Researcher: A methionine at the very start of the target chain lies beside a helical patch of nonpolar and charged side chains. The target is a bacterial HTH-like domain-containing protein, and the binder is an antibody Fv.

Target sequence: MTEKDLGKILKEMHDKAEEGFESTNILLFGIEFAQIILKQNYKSTNIVRASGLHPSYSIELRKGVKLSKFVRPI

Starting design: VH: QVELVQSGAEVKKPGESLKISCKGSGYTSTFRTAGWVRQAPGKGLEWMGIIFLNFLIPRYSPSFQGQVTISADKSISTAYLQWSSLKASDTAMYYCATLLDLVTMALYWGQGTLVTVSS VL: DIALTQPASVSGSPGQSITISCTGTSSDVGNLKYVSWYQQHPGKAPKLMIYDVSKRPSGVSNRFSGSKSGNTASLTISGLQAEDEADYYCSSDASSDSLIVFGGGTKLTVL

The two are predicted to dock like this:
């Protein structure tokens, strides 16, 4: 699974979010996919670029990846 | 490792709908993805698509986009494969599988569900 | 739909070593960074034999080994036994939106 593939999934998660939960879904994406992002040394900026979403979402994605050490989605 | 148990064999007529299931049991916290694989009689394995169970986001192989619906109910650790109108060419064995990890993309398989669509 | 090419059949005698190849159809398709191999006996679900090109899951005989060179992965079975007679499939991460692609499969016959 490539950064391009992850970007497509990220875009879909963002677009399907309830109003006001777009950044929350980016954070949850980072938690869920942290293993592949870290193992492959993928860059949050590359994934967000591939999604076509605003570049600032890389901040939330990176936060989600960091949180994966402590939490999992229910 | 999670155990994948699929619903029983189905015998259907063309035009009928069908929904088959794949239930994870045991270590269900590791059941994070459900993939579907078709094998027509005497043929090879064909990847159909996957659902990410924590987000209920399906991703389809291009050959199967619009042909089937992949869905899940995370509260009962169950994924589904569904047809709105079966064709005789849908006669196949259908396997569910889960990714052991997202890096290697290695699959762990259910026992399969035989679907027979006869005219 | 096939992005991975396997021979249709391979045969060998008990005790021999055999190799099954899996080749990407082009350099644009074949990133064989992560290759898995599955064994399928008639009427049974596929079983993971090799992942990550060369790693064996627990419970898989060391007679099974995997390797890669360029855009071709190989499954090698040493000390061939009658129970090794099965269909063998390679898989890799797809270059398209599919995520996974399977090879066409190889029928191994033990003579």
């Amino acid at each position: 699974m490539t950064e391009k593939d992850l970007g497509k999934i990220l875009k879909e998660m963002h677009d399907k979010a309830e109003e006001g939960f777009e950044s929350t879904n980016i954070l949850l994406f980072g938690i869920e996919f942290a293993q592949i992002i870290l193992k492959q040394n993928y860059k949050s900026t590359n994934i967000v670029r591939a999604s076509g979403l605003h570049p600032s979402y890389s901040i939330e994605l990176r936060k989600g990846v960091k949180l994966s050490k402590f939490v999992r989605p229910i | 490792q999670v155990e994948l148990v699929q619903s029983g064999a189905e015998v259907k007529k063309p035009g009928e709908s069908l929904k088959i299931s794949c239930k994870g049991s045991g270590y269900t916290s590791t059941f994070r993805t459900a993939g579907w694989v078709r094998q027509a009689p005497g043929k090879g394995l064909e990847w159909m698509g996957i659902i990410f169970l924590n987000f209920l986001i399906p991703r389809y192989s291009p050959s199967f986009q619009g042909q089937v619906t992949i869905s899940a109910d995370k509260s009962i650790s169950t994924a589904y494969l569904q047809w709105s109108s079966l064709k005789a060419s849908d006669t196949a064995m259908y396997y569910c599988a889960t990714l052991l990890d997202l890096v290697t993309m290695a699959l762990y398989w259910g026992q399969g569900t035989l679907v027979t669509v006869s005219s | 739909d096939i992005a991975l090419t396997q021979p249709a059949s391979v045969s060998g005698s008990p005790g021999q070593s055999i190799t099954i190849s899996c080749t990407g159809t082009s350099s644009d398709v074949g990133n064989l960074k992560y290759v898995s191999w599955y064994q399928q006996h008639p009427g049974k679900a596929p079983k993971l034999m090799i992942y990550d090109v060369s790693k064996r899951p627990s419970g898989v005989s060391n007679r099974f080994s995997g390797s890669k060179s360029g855009n071709t992965a190989s499954l090698t079975i040493s000390g061939l036994q009658a129970e090794d007679e099965a269909d063998y499939y390679c898989s890799s991460d797809a270059s398209s939106d599919s995520l996974i692609v399977f090879g066409g499969g190889t029928k191994l016959t033990v003579l």

Modeller: All structures and binding outcomes here are computed, not measured. Numbering is sequential along each chain, and antibody residues are marked heavy or light. At the start, the heavy loops CDR-H2 and CDR-H3 cover target I9, M13, F33 and I36, while CDR-L3 meets target M1.

Researcher: The first trial is light K33→N, in CDR-L1. What happens?

Modeller: Predicted binding is essentially unchanged, so the lysine stays. It only grazes target Q40, and asparagine only grazes target T2, suggesting that neither contributes much.

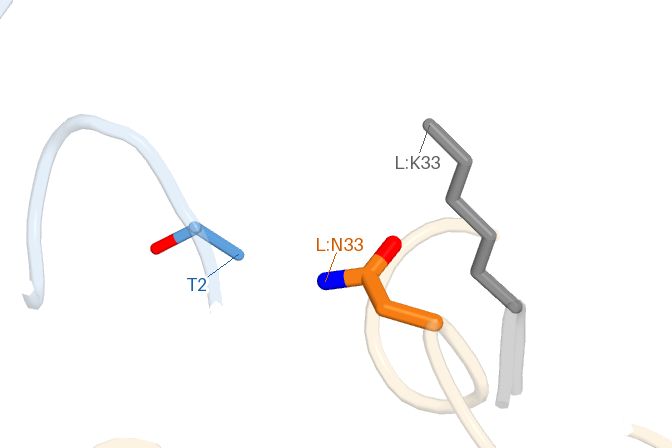
Light K33→N near target T2, with the old binder overlaid on the new pose, the old side chain gray, the new one orange and the target blue. Each close-up shows one of several predicted models, with close polar atoms joined by dashes; only those that persist from model to model count as bonds in the text.

Researcher: What about heavy F52→I, in CDR-H2?

Modeller: That is a far poorer predicted binder. Phenylalanine rests against target I9 and F33, whereas the isoleucine variant cannot be placed reliably. A broad, flat ring may be needed to cover this nonpolar surface.

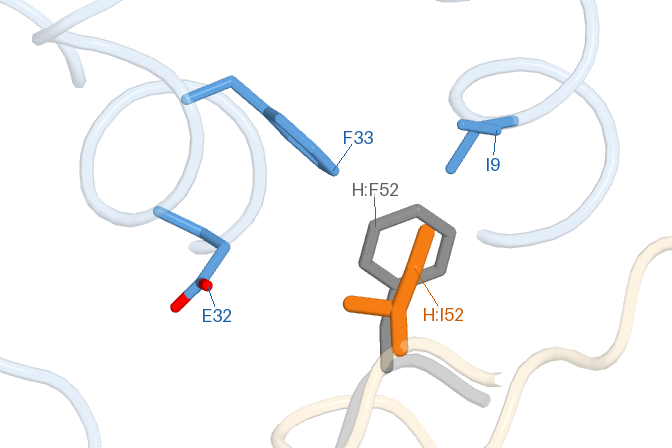
Heavy F52→I beside target I9, E32 and F33.

Researcher: And heavy I57→N, in the same loop?

Modeller: Predicted binding is greatly reduced. Isoleucine lies against target E12 and M13, and with asparagine no dependable pose emerges. A polar amide is probably ill suited to packing against methionine.

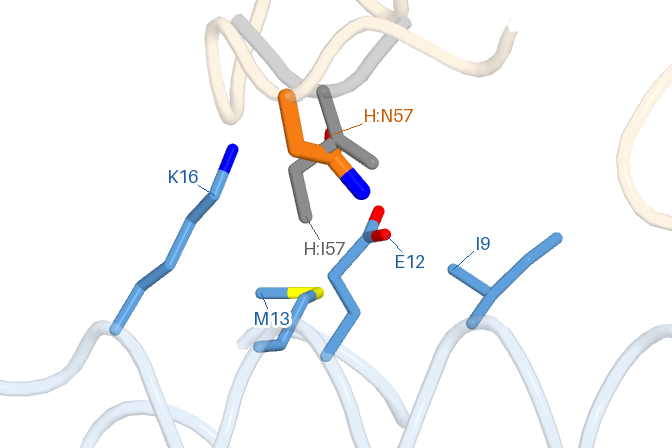
Heavy I57→N with target I9, E12, M13 and K16.

Researcher: How does heavy I57→Y fare?

Modeller: It too is expected to hurt badly. The pose is uncertain, so its contacts cannot be read, but the ring may be too bulky where isoleucine meets target E12 and M13.

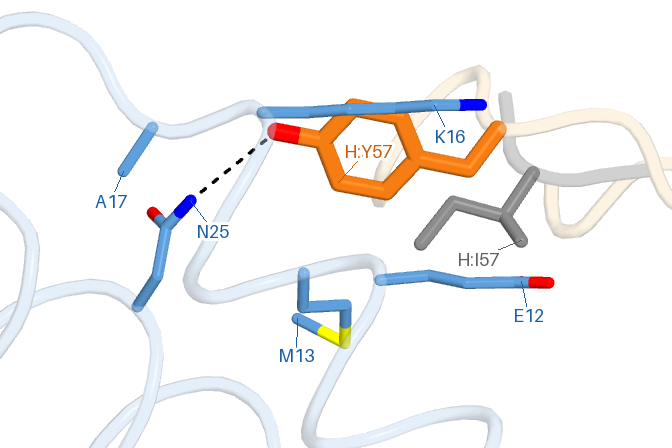
Heavy I57→Y near target E12, M13 and K16.

Researcher: What does heavy P58→R do, next door?

Modeller: It leaves predicted binding about level, and proline is retained. Proline brushes target E12, while arginine brings a positive charge near the positive target K16. Elsewhere, heavy I57 gains packing on target I9, and heavy R59 and L102 gain hydrogen bonds to the target backbone. These gains and the repulsion may cancel.

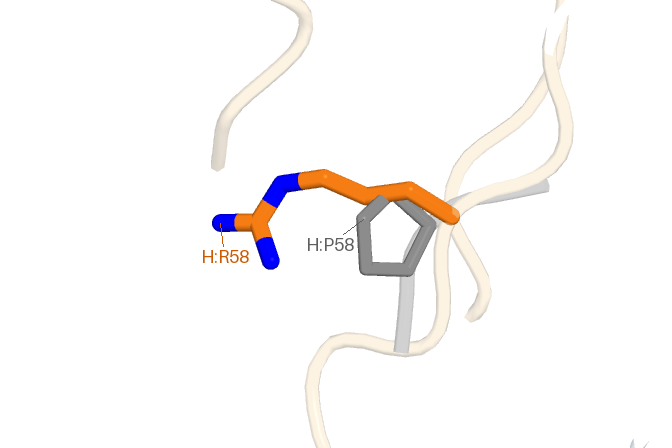
Heavy P58→R, with no target residue near enough to be drawn.

Researcher: And light L99→Y, in CDR-L3?

Modeller: This is a better predicted binder and becomes the best design so far. Leucine touches target M1; the longer tyrosine keeps that contact and also reaches target D5. The wider coverage may help, though the contacts alone do not establish the cause.

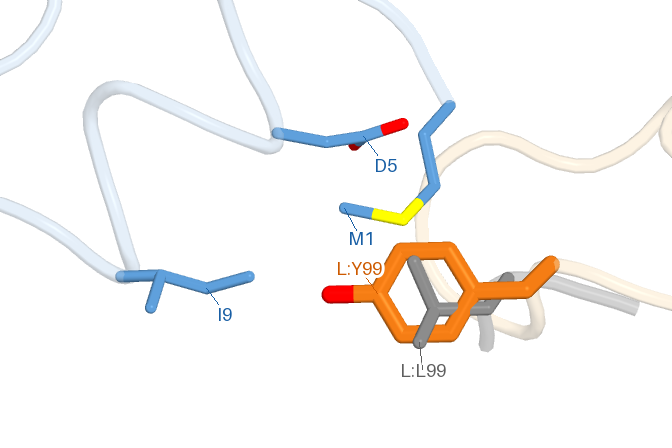
Light L99→Y beside target M1, D5 and I9.

Researcher: On that design, what comes of heavy F52→M?

Modeller: Predicted binding is sharply reduced. The ring here contacts target M1, I9 and F33, and the methionine variant has no trustworthy pose. Methionine is nonpolar but flexible, so hydrophobicity alone seems insufficient.

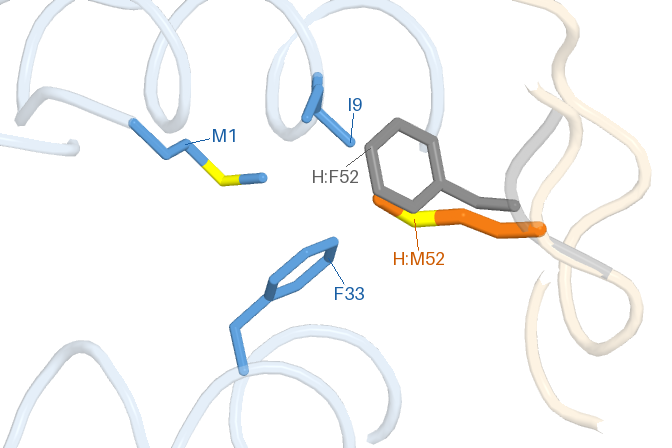
Heavy F52→M with target M1, I9 and F33.

Researcher: How about heavy L102→Y, in CDR-H3?

Modeller: Predicted binding is greatly improved, making this the best design so far. Tyrosine preserves leucine's contacts with target M1, F33 and I36, and adds packing and a hydrogen bond to target E32, although heavy N54 stops packing there. The ring likely fills the nonpolar patch while its hydroxyl reaches the acid at the edge.

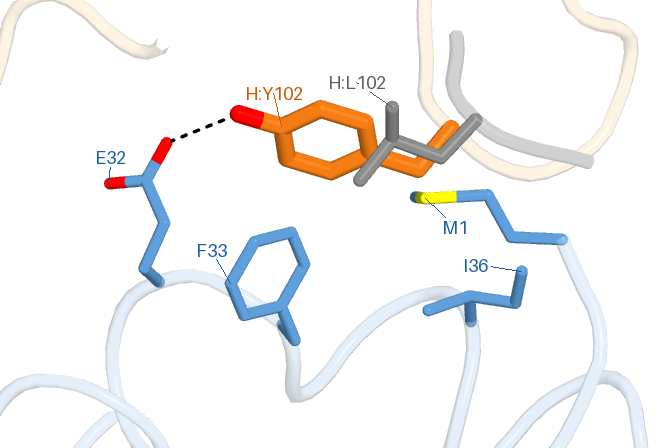
Heavy L102→Y among target M1, E32, F33 and I36.

Researcher: Then what does heavy Y102→D give?

Modeller: A much poorer predicted binder, so tyrosine stays. Aspartate still touches target M1 and I36 but loses target F33 and E32, hydrogen bond included. Heavy M105 also leaves target M1, though the heavy F55 backbone gains a hydrogen bond to target K16. A short, negative side chain is probably costly among nonpolar residues and near another acid.

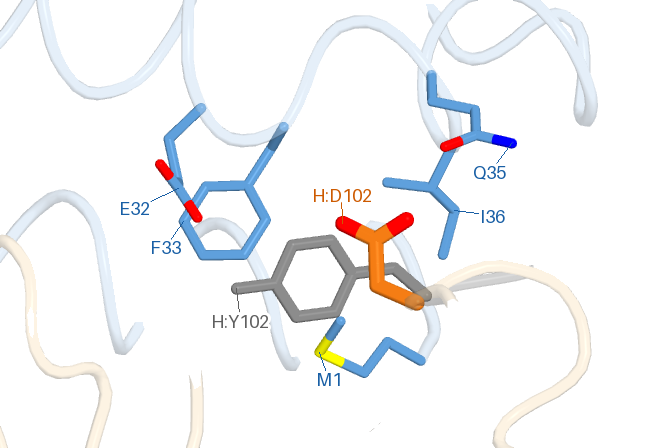
Heavy Y102→D with target M1, E32, F33 and I36.

Researcher: What about heavy F52→L?

Modeller: That mutation is expected to hurt severely. Leucine holds on to target I9 but loses target F33, and light Y99 comes away from target D5. Together with the isoleucine and methionine results, this suggests that contact between the aromatic rings matters.

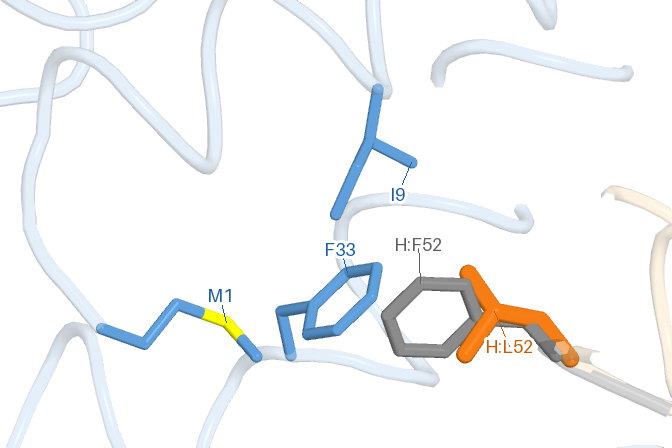
Heavy F52→L beside target M1, I9 and F33.

Researcher: And light S96→T, in CDR-L3?

Modeller: Predicted binding hardly moves, and serine remains. Serine skims target D5, while threonine, with its extra methyl group, rests on target K4. That contact apparently adds little.

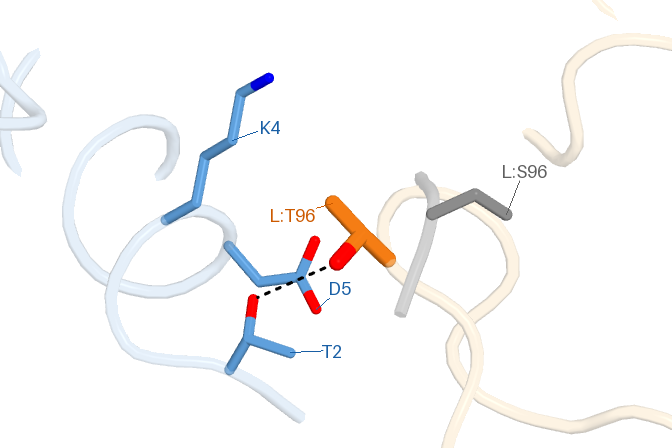
Light S96→T near target T2, K4 and D5.

Researcher: How does heavy I57→Y do on the best design so far?

Modeller: It is again a far poorer predicted binder. Isoleucine contacts target E12 and M13; tyrosine keeps E12 but exchanges M13 for target K16. Giving up nonpolar packing for a charged neighbour plausibly explains the loss.

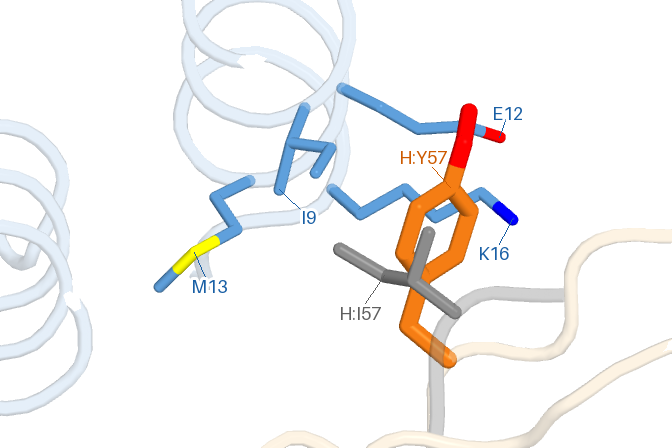
Heavy I57→Y with target I9, E12, M13 and K16.

Researcher: What follows from light Y99→K?

Modeller: Predicted binding is about the same, and tyrosine is kept. Its contacts with target M1 and D5 disappear, and lysine makes no lasting ones. The contacts do not explain this tolerance, which cautions against crediting the earlier gain simply to packing on target D5.

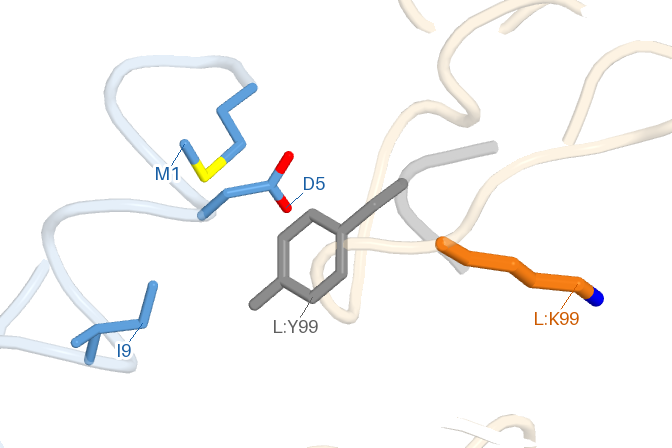
Light Y99→K beside target M1, D5 and I9.

Researcher: And heavy V103→Q, in CDR-H3?

Modeller: Predicted binding is reduced. Valine sits against target I36 and K39, but glutamine retains only K39. A longer, polar side chain probably makes a poorer partner for the target's isoleucine.

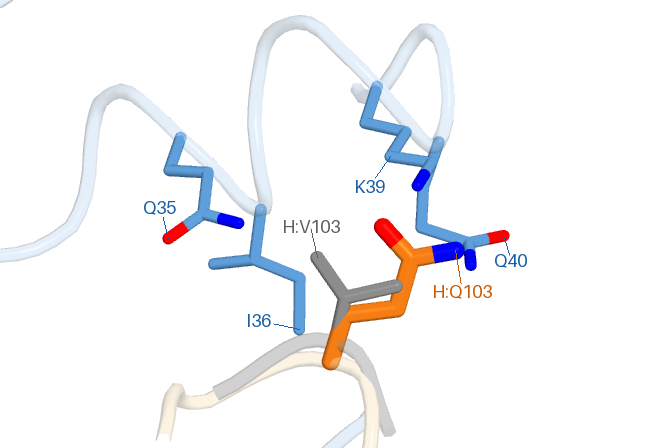
Heavy V103→Q near target Q35, I36, K39 and Q40.

Researcher: What does heavy F55→V do, in CDR-H2?

Modeller: It is expected to help, and this becomes the best design so far. Valine keeps the ring's contacts with target M13, L28 and E32 but gives up target F33. Meanwhile, heavy N54 regains packing on target E32, and heavy R59 meets target I9. A smaller nonpolar residue may let the loop settle more closely.

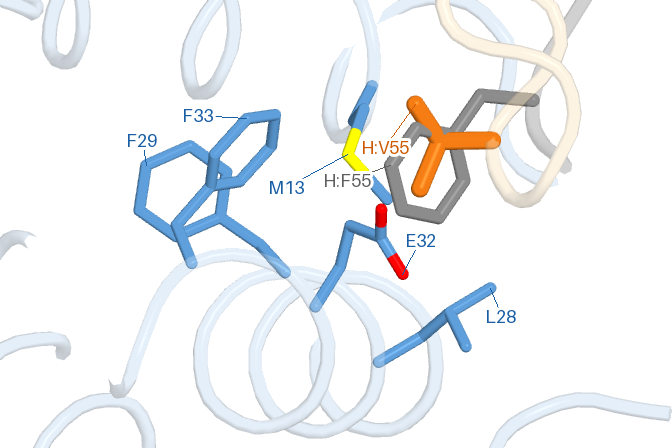
Heavy F55→V among target M13, L28, E32 and F33.

Researcher: And heavy V55→T, from there?

Modeller: That is a poorer predicted binder, so valine stays. Threonine keeps target M13 and gains a backbone hydrogen bond to target K16, but loses target L28 and E32. The side chains have similar shapes, so replacing a methyl with a hydroxyl in nonpolar surroundings is the likely cost.

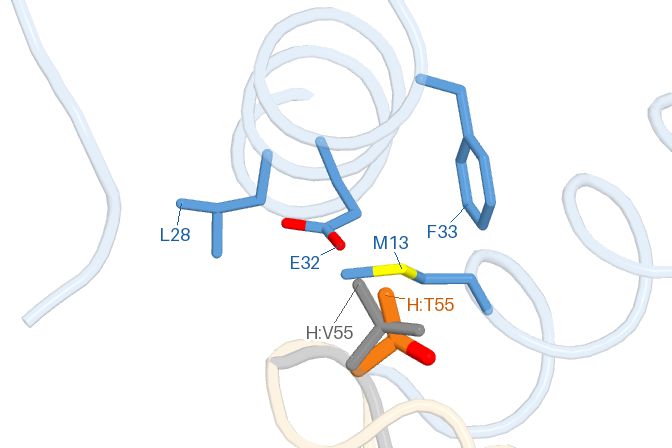
Heavy V55→T with target M13, L28, E32 and F33.

Researcher: How about light S95→G, in CDR-L3?

Modeller: Predicted binding is effectively unchanged, and the mutation is not carried forward. Serine has only glancing contact with target T2 and D5, and glycine has none that persists. Light D93 gains a hydrogen bond to the target M1 backbone but also nears the like-charged target D5, effects that may offset each other.

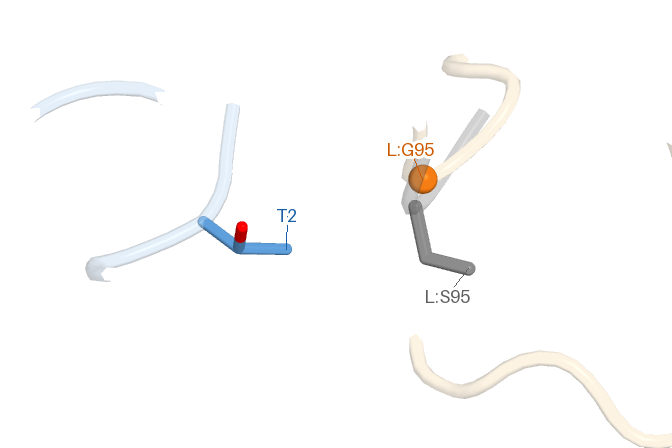
Light S95→G near target T2.

Researcher: Which design is best overall?

Modeller: The one combining light L99→Y, heavy L102→Y and heavy F55→V. It is a far better predicted binder than the start, and its interface is modelled with confidence.

Final design: VH: QVELVQSGAEVKKPGESLKISCKGSGYTSTFRTAGWVRQAPGKGLEWMGIIFLNVLIPRYSPSFQGQVTISADKSISTAYLQWSSLKASDTAMYYCATLLDYVTMALYWGQGTLVTVSS VL: DIALTQPASVSGSPGQSITISCTGTSSDVGNLKYVSWYQQHPGKAPKLMIYDVSKRPSGVSNRFSGSKSGNTASLTISGLQAEDEADYYCSSDASSDSYIVFGGGTKLTVL

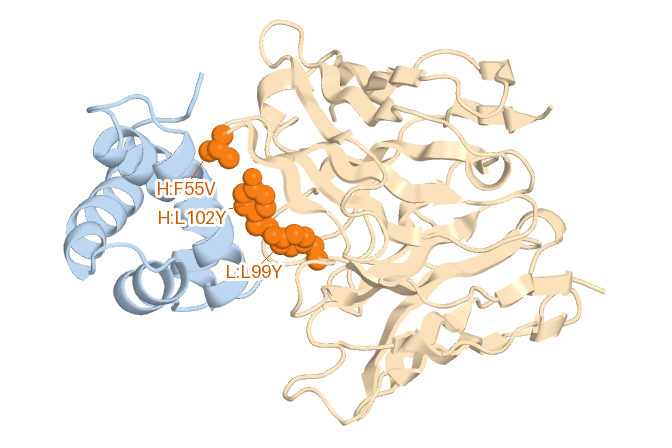
The whole final complex, with the target pale blue, the binder pale orange and the side chains that differ from the start as orange spheres.

Researcher: What does this target want from a binder?

Modeller: The predictions favor closely fitted nonpolar packing from the heavy chain. Heavy 52 prefers phenylalanine against target M1, I9 and F33. Heavy 102 prefers tyrosine, which covers target M1, F33 and I36 and hydrogen-bonds to target E32. Around these rings, branched nonpolar residues do best: valine at heavy 55 and isoleucine at heavy 57 against target M13, and valine at heavy 103 against target I36.

Polar contacts surround this core, including salt bridges from heavy R32 to target E32 and light D97 to target K8, though no trial tests them. Light 99 favors tyrosine over leucine but accepts lysine, and the mutations at light 33, 95 and 96 and heavy 58 matter little.

The predictions argue against removing the ring at heavy 52, placing an acid at heavy 102, putting rings at heavy 55 or 57, or using polar side chains at heavy 55, 57 or 103.